Engineer: The target is a DUF2796 domain-containing protein from Undibacterium: MNKLIPLTLLAALQAIAINSSAHEAHVHGSATVLLAQDGNRLTLEFDSPLDNLLGFEHAPRTDKQKQAAKALLDLMQKPDTLLKLNAEADCQLATVKVVAPVLQSTATAKDEHANLHAEYEYGCTKVAALKSLQLSLFDAFPSIHKVDAQMAGARGQAAATLTPKQRMLAW

The starting minibinder, 68 residues long, is: REERRRRIRRRLRILKRRSMRLSSGRVVYFLTLRDDEGPFAYVRTIAPEDDADVNYDFLADRVAEELA

Folding the sequences together gives this model.
């Protein structure tokens, strides 16, 4: 029995109650964060329906919608304003990839559930000191009420449902 | 230990599966599992050469072995 699994299982089970309606969580207010360690590198993926981020899920039509979409894509390029890894790990952002096909295509956006997917890679010189992820994204996106967060590290794993009142995944 | 693994495997269900491909080529599976006590989160890393064989039973067998 791995010591990390029992603690994570308790937190995850309590946070992911069966009574959570799938259609409520998937339709409105929920996003996902996945974090994986591979040696001194970390990969963090963020995924959310566009409605949570913009208030609409179609290709921008008005000038205001186009401006909002542009601002969103620019914001997602700067993860320091959305999330924070503990400073002791000395992690530096290496790559950013932001994909939101409905916002980046004018002809082929017929997908029914438009999402934004962001991928961030970090190099950490003291990765053994990595112990927490804190989300400030709740301030940027008030329509996000829950983030299902999971972490895979060299010493174990962690999971929690994060909220505006509980913004830190710690391990 | 072997008896605990078989008990775990028999009762284990994978409810949700997400994957992440790392720059090393490894694939990480983030799972939501269920046993008799309810749902819980679990993570499994698979090397690139094993990725082609990944299916429900492969993941469930590996999870049961690791939890035992």
């Amino acid at each position: 029995m791995n010591k990390l699994i029992p603690l994570t299982l308790l937190a995850a089970l309590q946070a992911i109650a069966i009574n959570s309606s799938a259609h409520e969580a998937h339709v409105h207010g929920s996003a996902t964060v996945l974090l994986a360690q591979d040696g001194n590198r970390l990969t963090l993926e963020f995924d959310s329906p566009l409605d949570n981020l913009l208030g609409f899920e179609h290709a921008p039509r008005t000038d205001k919608q186009k401006q909002a979409a542009k601002a969103l894509l620019d914001l997602m390029q700067k993860p320091d304003t959305l999330l924070k890894l503990n400073a002791e790990a000395d992690c530096q952002l290496a790559t950013v990839k932001v994909v939101a096909p409905v916002l980046q295509s004018t002809a082929t956006a017929k997908d029914e559930h438009a999402n934004l997917h962001a991928e961030y890679e970090y190099g950490c010189t003291k990765v053994a000191a990595l112990k927490s992820l804190q989300l400030s994204l709740f301030d940027a996106f008030p329509s996000i009420h829950k983030v299902d967060a999971q972490m895979a590290g060299a010493r174990g794993q962690a999971a929690a449902t994060l909220t505006p009142k509980q913004r830190m995944l710690a391990w | 230990r072997e008896e605990r693994r078989r008990r775990i495997r028999r009762r284990l269900r994978i409810l949700k599966r997400r994957s992440m491909r790392l720059s090393s080529g490894r694939v990480v599976y983030f799972l939501t599992l269920r046993d008799d006590e309810g749902p819980f989160a679990y993570v499994r890393t698979i090397a690139p050469e094993d990725d082609a064989d990944v299916n429900y039973d492969f993941l469930a067998d590996r999870v049961a072995e690791e939890l035992a």

Where does it sit?

Analyst: Every structure and outcome here is computed, and none comes from a binding measurement. The binder lies mainly against the target's strands, where nonpolar Leu34, Ala36 and Ala152 are joined by polar residues such as Asp38, Glu45, Gln150 and Gln157. Binder Met20 and Phe30 cover the nonpolar patch.

Engineer: The first step combines R18T and M20I in the binder's first strand with A41P in its third. What happens?

Analyst: The predicted effect is negative, so the start remains the working design. Thr18 lacks arginine's hydrogen bond to target Thr32, Ile20 misses target Ala36, and binder Val43 loses its backbone hydrogen bond to target Gln157. Proline, having no amide hydrogen, may disturb the third strand, but its effect is not isolated.

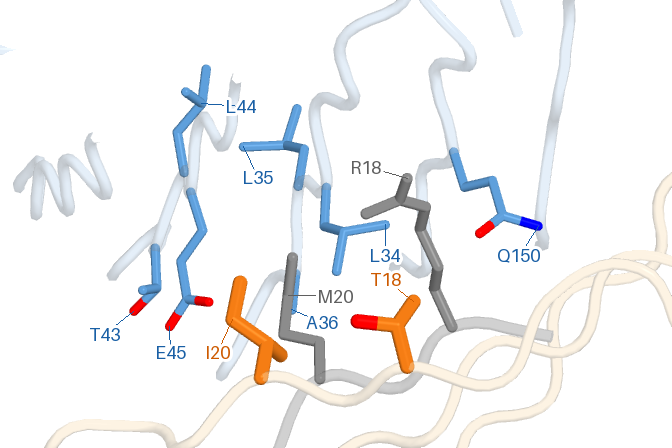
M20I and R18T, with old side chains gray, new ones orange, and target residues including Leu34, Ala36 and Glu45 blue. Here and below, any dashes link polar atoms that lie close in one sampled model; the text counts only contacts that most of the models share.

Engineer: What about V43A, in the third strand?

Analyst: It is superior by the score and becomes the working design. Valine rests against target Ala152 and Gln157; alanine gives up that packing but keeps the backbone bond to Gln157. The binder shifts, and its Ser23 gains a hydrogen bond to target Glu121. A smaller side chain may let the backbones settle together more comfortably.

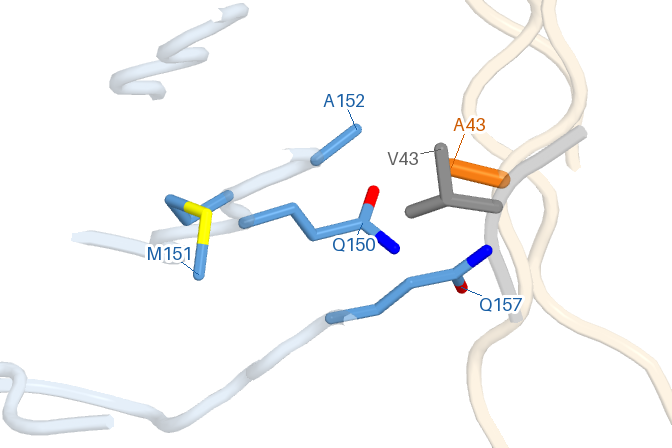
V43A beside target Ala152 and Gln157.

Engineer: And S19D in the first strand, with P39D and F40E in the third?

Analyst: That variant is inferior and is dropped. Position 19 loses a faint contact with target Glu45, while Asp39 and Glu40 only graze target Met1 and Lys3. The added negative charge may suit this acidic site poorly, although binder Arg18 gains a salt bridge to target Asp47.

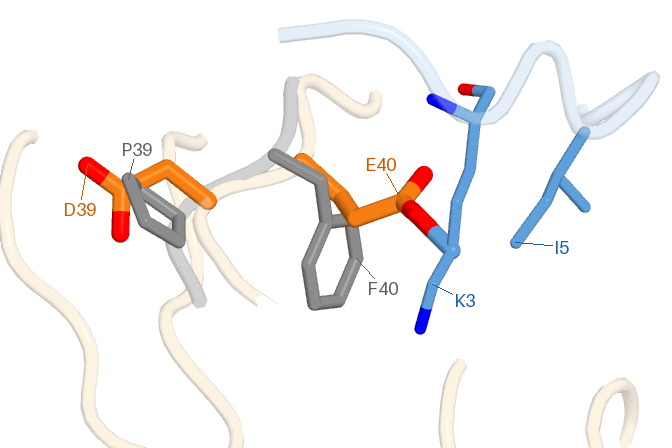
P39D and F40E near target Lys3 and Ile5, with the old binder overlaid on the new pose.

Engineer: What does R21K do in the first strand?

Analyst: The predicted effect is neutral, so arginine stays. It only brushes target Glu119, and lysine keeps the charge without finding a lasting partner.

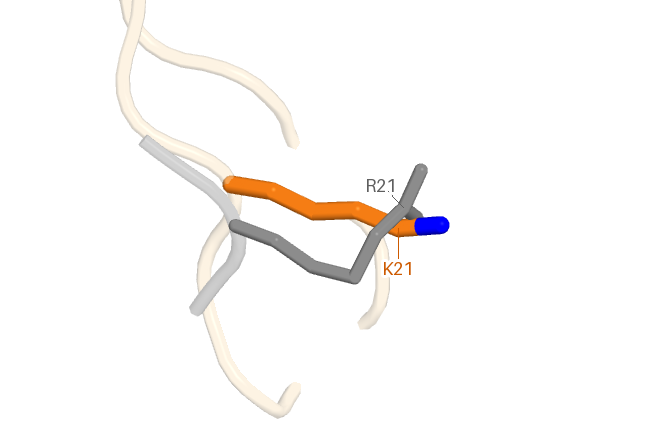
R21K, with no target residue near enough to show.

Engineer: How about K16H and L22Y, on that same strand?

Analyst: The pair is far inferior, and neither edit is kept. His16 loses lysine's marginal contacts. Leu22 lies against target Asp38, whereas tyrosine also reaches Ala36 and hydrogen-bonds to the Gln37 backbone. Binder Ser23, however, loses target Glu121. The bulky ring may displace the neighboring loop, though K16H could also contribute.

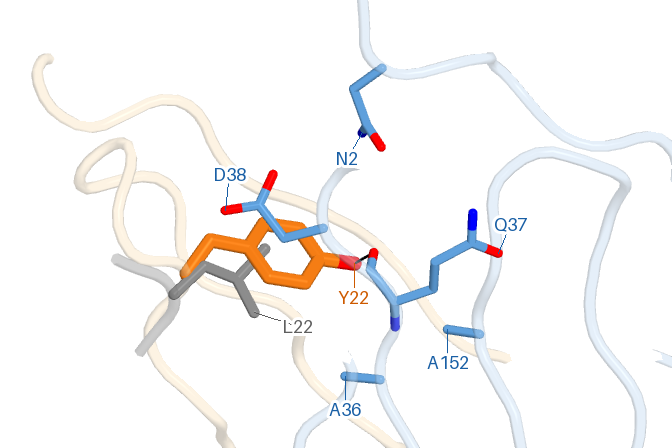
L22Y near target Ala36, Gln37 and Asp38, with the old binder overlaid on the new pose.

Engineer: Suppose M20I comes with S23R in the loop and D51V in the second helix?

Analyst: The predicted effect is positive, and all three carry forward. Ile20 retains methionine's packing against target Leu34, Ala36, Thr43 and Glu45, losing Leu35. Arg23 replaces serine's hydrogen bond to target Glu121 with a salt bridge, despite lying against the like-charged target Arg41. Val51 has no stable contact. Elsewhere, binder Arg18 pairs with target Asp47, binder Ser24 adds a backbone bond to target Asp38, and binder Val28 meets target Ala36. No single edit can take the credit.

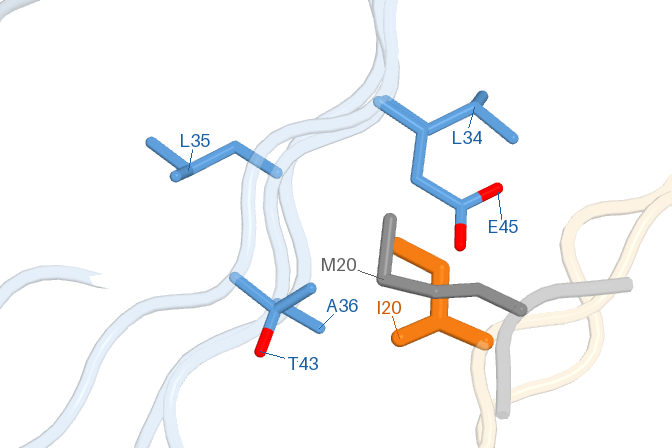
M20I among target Leu34, Ala36, Thr43 and Glu45.

Engineer: Does D53K, in the second helix, matter?

Analyst: The score is about level, so it is left out. Neither side chain engages the target, although binder Arg18 loses its salt bridge as the pose moves.

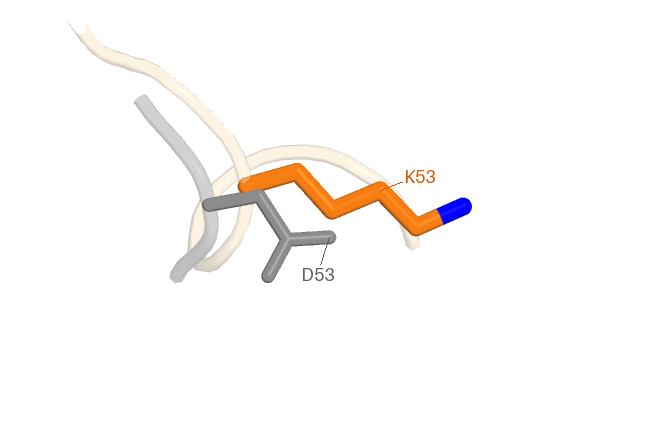
D53K, with no target residue within drawing range.

Engineer: What follows from A43H in the third strand?

Analyst: A strongly negative predicted effect, so alanine stays. Histidine presses against target Ala152 and Gln157, but the backbone bond to Gln157 disappears, as does the one from binder Ser24 to target Asp38. This suggests there is little room for a ring.

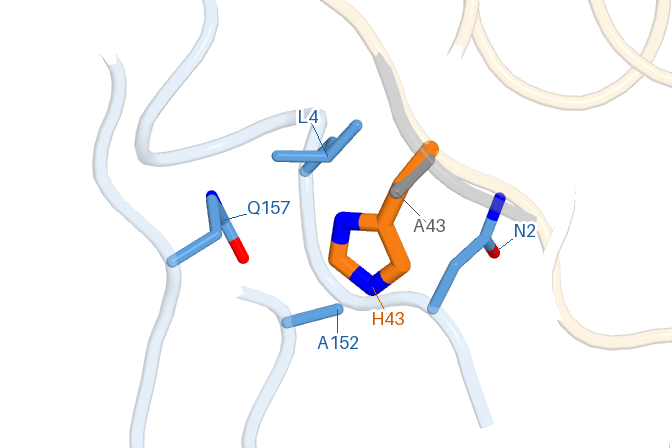
A43H near target Ala152 and Gln157, with the old binder overlaid on the new pose.

Engineer: And I20H in the first strand?

Analyst: It is far inferior by the score and is discarded. Histidine keeps target Thr43 and hydrogen-bonds to Glu119, but abandons isoleucine's packing on Leu34, Ala36 and Glu45. A new polar bond apparently cannot replace coverage of the nonpolar patch.

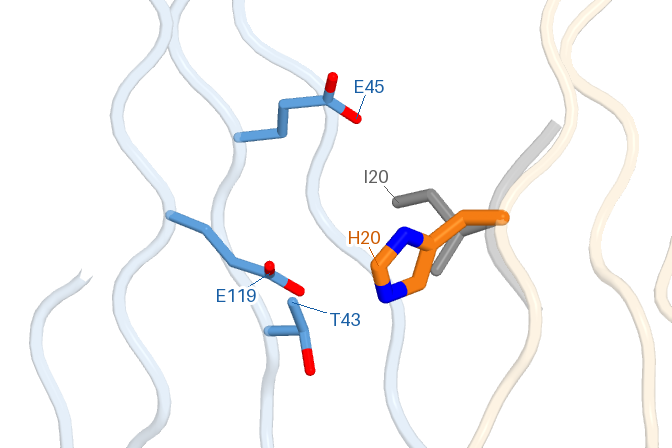
I20H near target Thr43, Glu45 and Glu119, with the old binder overlaid on the new pose.

Engineer: How does A41Q fare in the third strand?

Analyst: It scores about the same and is not adopted. Alanine skims target Gln150 and Ala159; the longer glutamine packs against both, without evident benefit.

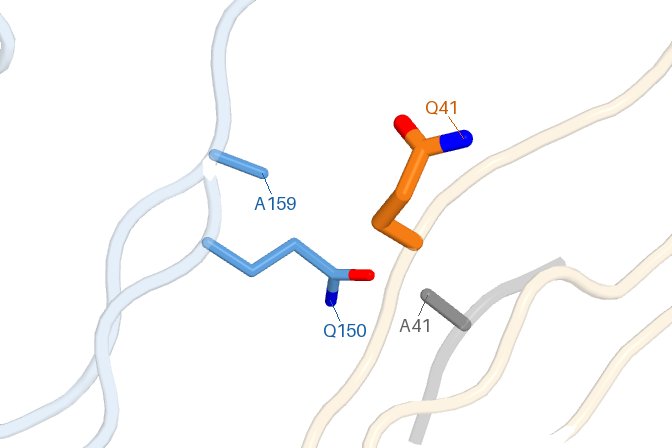
A41Q beside target Gln150 and Ala159.

Engineer: What of S24N in the loop, R26K in the second strand, and A43K?

Analyst: Together their predicted effect is strongly negative, and the working design stands. Asn24 still hydrogen-bonds to target Asp38 but loses serine's backbone bond, while Lys26 preserves the salt bridge to Asp38. Lys43 keeps its backbone bond, adds packing on target Ala152 and Gln157, and bonds to the Gly153 backbone. Bulk at 43 is a plausible cause, though not separable here.

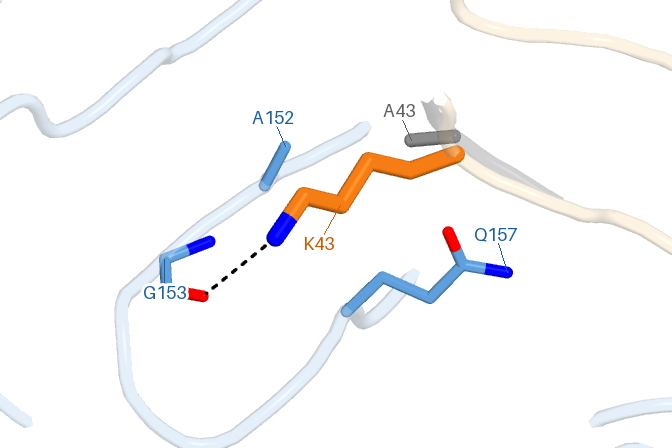
A43K near target Ala152, Gly153 and Gln157, with the old binder overlaid on the new pose.

Engineer: And A41V with R44V, both in the third strand?

Analyst: This step is superior, and both edits join the working design. Val41 turns alanine's glancing touch on target Gln150 into packing, while position 44 has no steady partner before or after. Valine favors strand conformations, so either edit might help by bracing the binder.

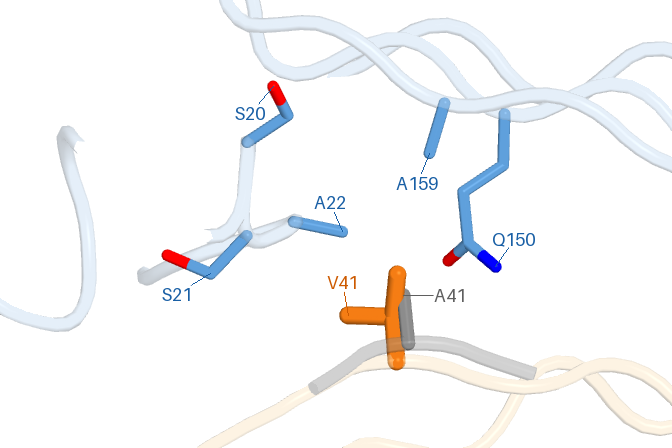
A41V near target Gln150 and Ala159, with the old binder overlaid on the new pose.

Engineer: What happens with R26H and F30H in the second strand?

Analyst: They are far inferior and are set aside. His26 loses slight contacts with target Gln37 and Asp38. Phe30 spans target Leu34, Ala36, Gln150 and Ala152; histidine trades Ala36 for Met151 and bonds to the Leu35 backbone. Burying a polar ring there is probably costly, although neither edit appears alone.

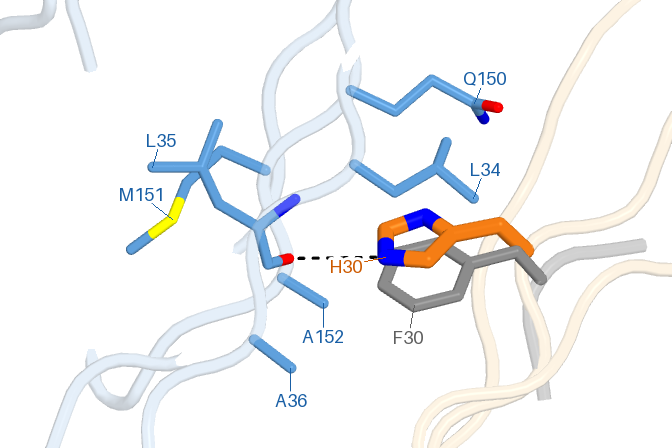
F30H among target Leu34, Leu35, Ala36 and Ala152.

Engineer: How does A43H do on the current working design?

Analyst: Its predicted effect is again strongly negative, and Ala43 remains. This time histidine keeps the backbone bond to target Gln157 and adds another hydrogen bond to it. Yet binder Tyr42 leaves Gln157, and binder Ser24 again loses its backbone bond to target Asp38. Bulk here seems to unsettle other parts of the interface.

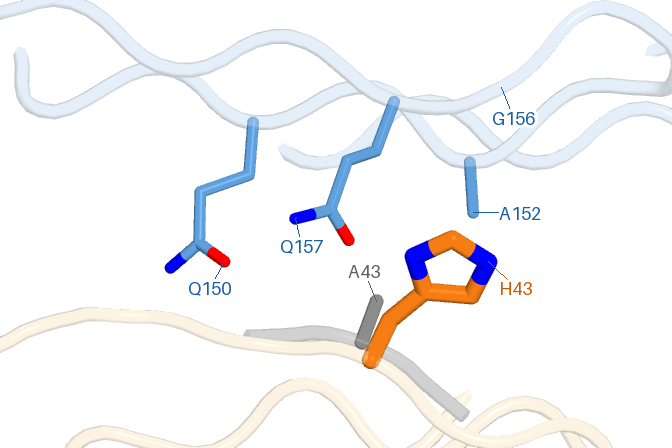
A43H beside target Ala152, Gly156 and Gln157.

Engineer: What about R18M and I20V in the first strand, plus Y42R in the third?

Analyst: There is no clear change, and none is retained. Met18 keeps target Leu34 but loses the polar links to Thr32 and Asp47. Val20, also branched and nonpolar, covers the same residues as isoleucine. Arg42 exchanges packing on target Gln157 for a hydrogen bond to the Asn2 backbone.

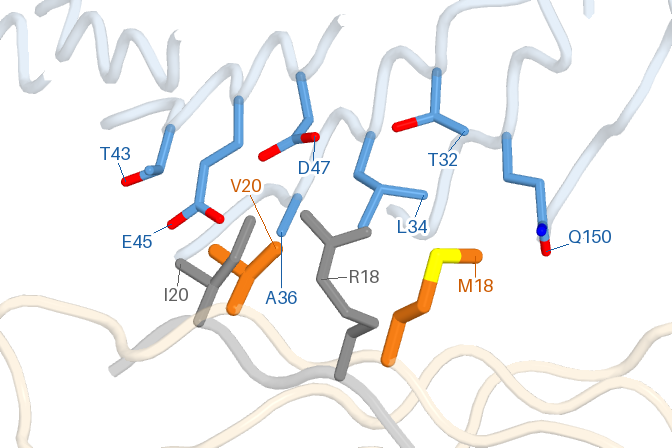
I20V and R18M with target Thr32, Leu34, Ala36 and Asp47.

Engineer: And R10E in the first helix, E37A in a loop, and V41A?

Analyst: The predicted effect is neutral, leaving the working design unchanged. Positions 10 and 37 have no lasting target contact either way, and Ala41 loosens the packing on target Gln150. That packing may be dispensable, unless the other edits compensate.

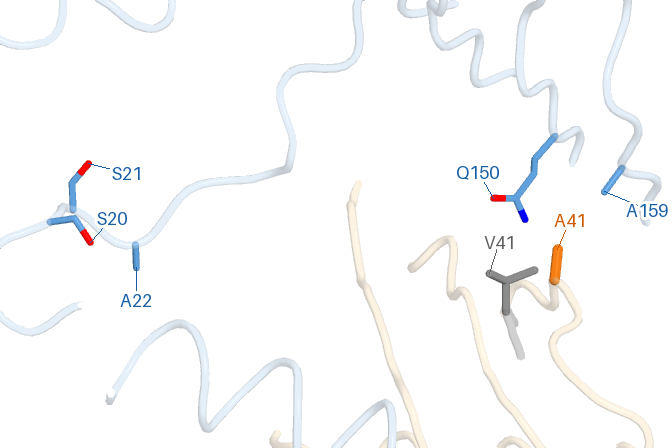
V41A near target Gln150 and Ala159.

Engineer: What does R18A do by itself?

Analyst: It roughly ties, so Arg18 stays. Alanine gives up the hydrogen bond to target Thr32, the salt bridge to Asp47 and most contact with Leu34. These interactions apparently add little, perhaps because water competes for the polar groups.

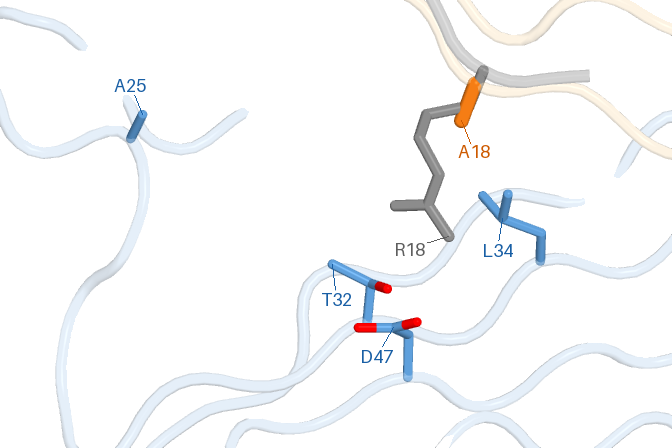
R18A beside target Thr32, Leu34 and Asp47.

Engineer: How about L22K in the first strand with Y42L in the third?

Analyst: The pair is inferior and goes no further. Lys22 stays against target Asp38 and adds a bond to the Gln37 backbone, while Leu42 largely loses tyrosine's packing on target Gln157. Binder Ser24 also loses a hydrogen bond to Asp38, and binder Val28 leaves target Ala36. Either edit could be responsible.

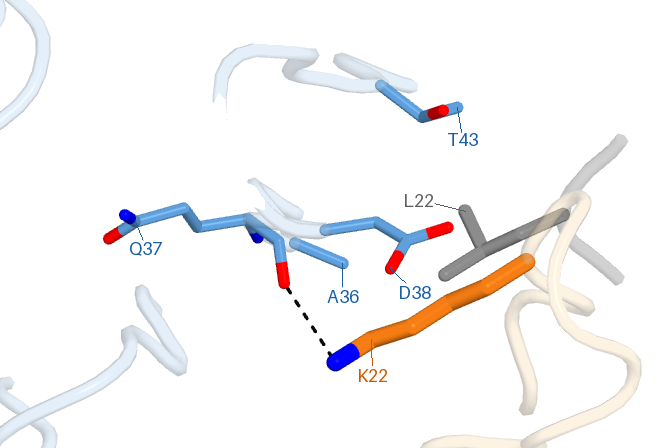
L22K beside target Ala36, Gln37 and Asp38.

Engineer: And L22Q alone?

Analyst: The score hardly moves, and leucine is retained. Glutamine keeps the packing on target Asp38 and bonds to the Gln37 backbone. A polar residue is therefore tolerated, but its extra bond brings no predicted gain.

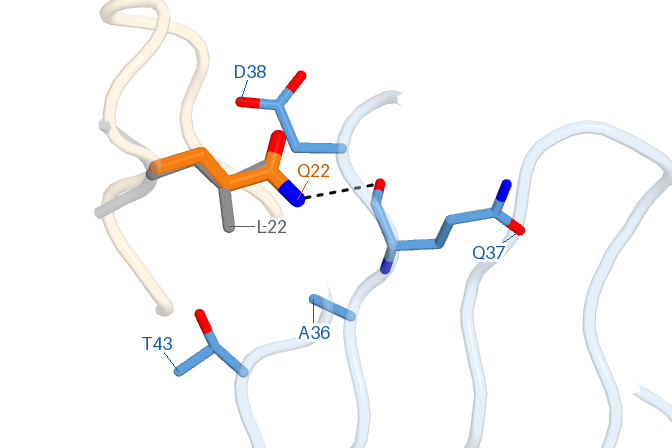
L22Q beside target Gln37 and Asp38.

Engineer: Which design ranks highest overall?

Analyst: The one carrying M20I, S23R, A41V, V43A, R44V and D51V. It is far superior to the start by the score, and its interface is predicted with confidence: REERRRRIRRRLRILKRRSIRLRSGRVVYFLTLRDDEGPFVYAVTIAPEDVADVNYDFLADRVAEELA

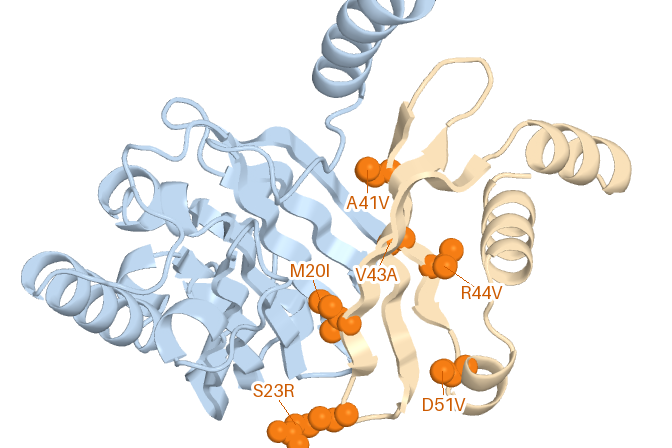
The final complex, with the target pale blue, the binder pale orange, and side chains that differ from the start as orange spheres.

Engineer: So what does this target want from a binder?

Analyst: The predictions favor nonpolar cover over target Leu34, Ala36 and Ala152, supplied by an aliphatic residue at binder position 20, Val28 and Phe30. They favor small alanine at 43, with its backbone bonded to target Gln157. The best design also places Ser24 against target Asp38, Arg23 against target Glu121, and valines at 41 and 44, although support for these comes only from combined edits. Binder position 18 tolerates alanine, and 22 accepts leucine or glutamine.

They disfavor histidine at 20 and bulk at 43. Less certainly, they disfavor histidine at 30, tyrosine at 22, proline at 41, and acids at 19, 39 and 40. An extra hydrogen bond is no reason to keep an edit that uncovers the nonpolar patch or disturbs the backbone contacts.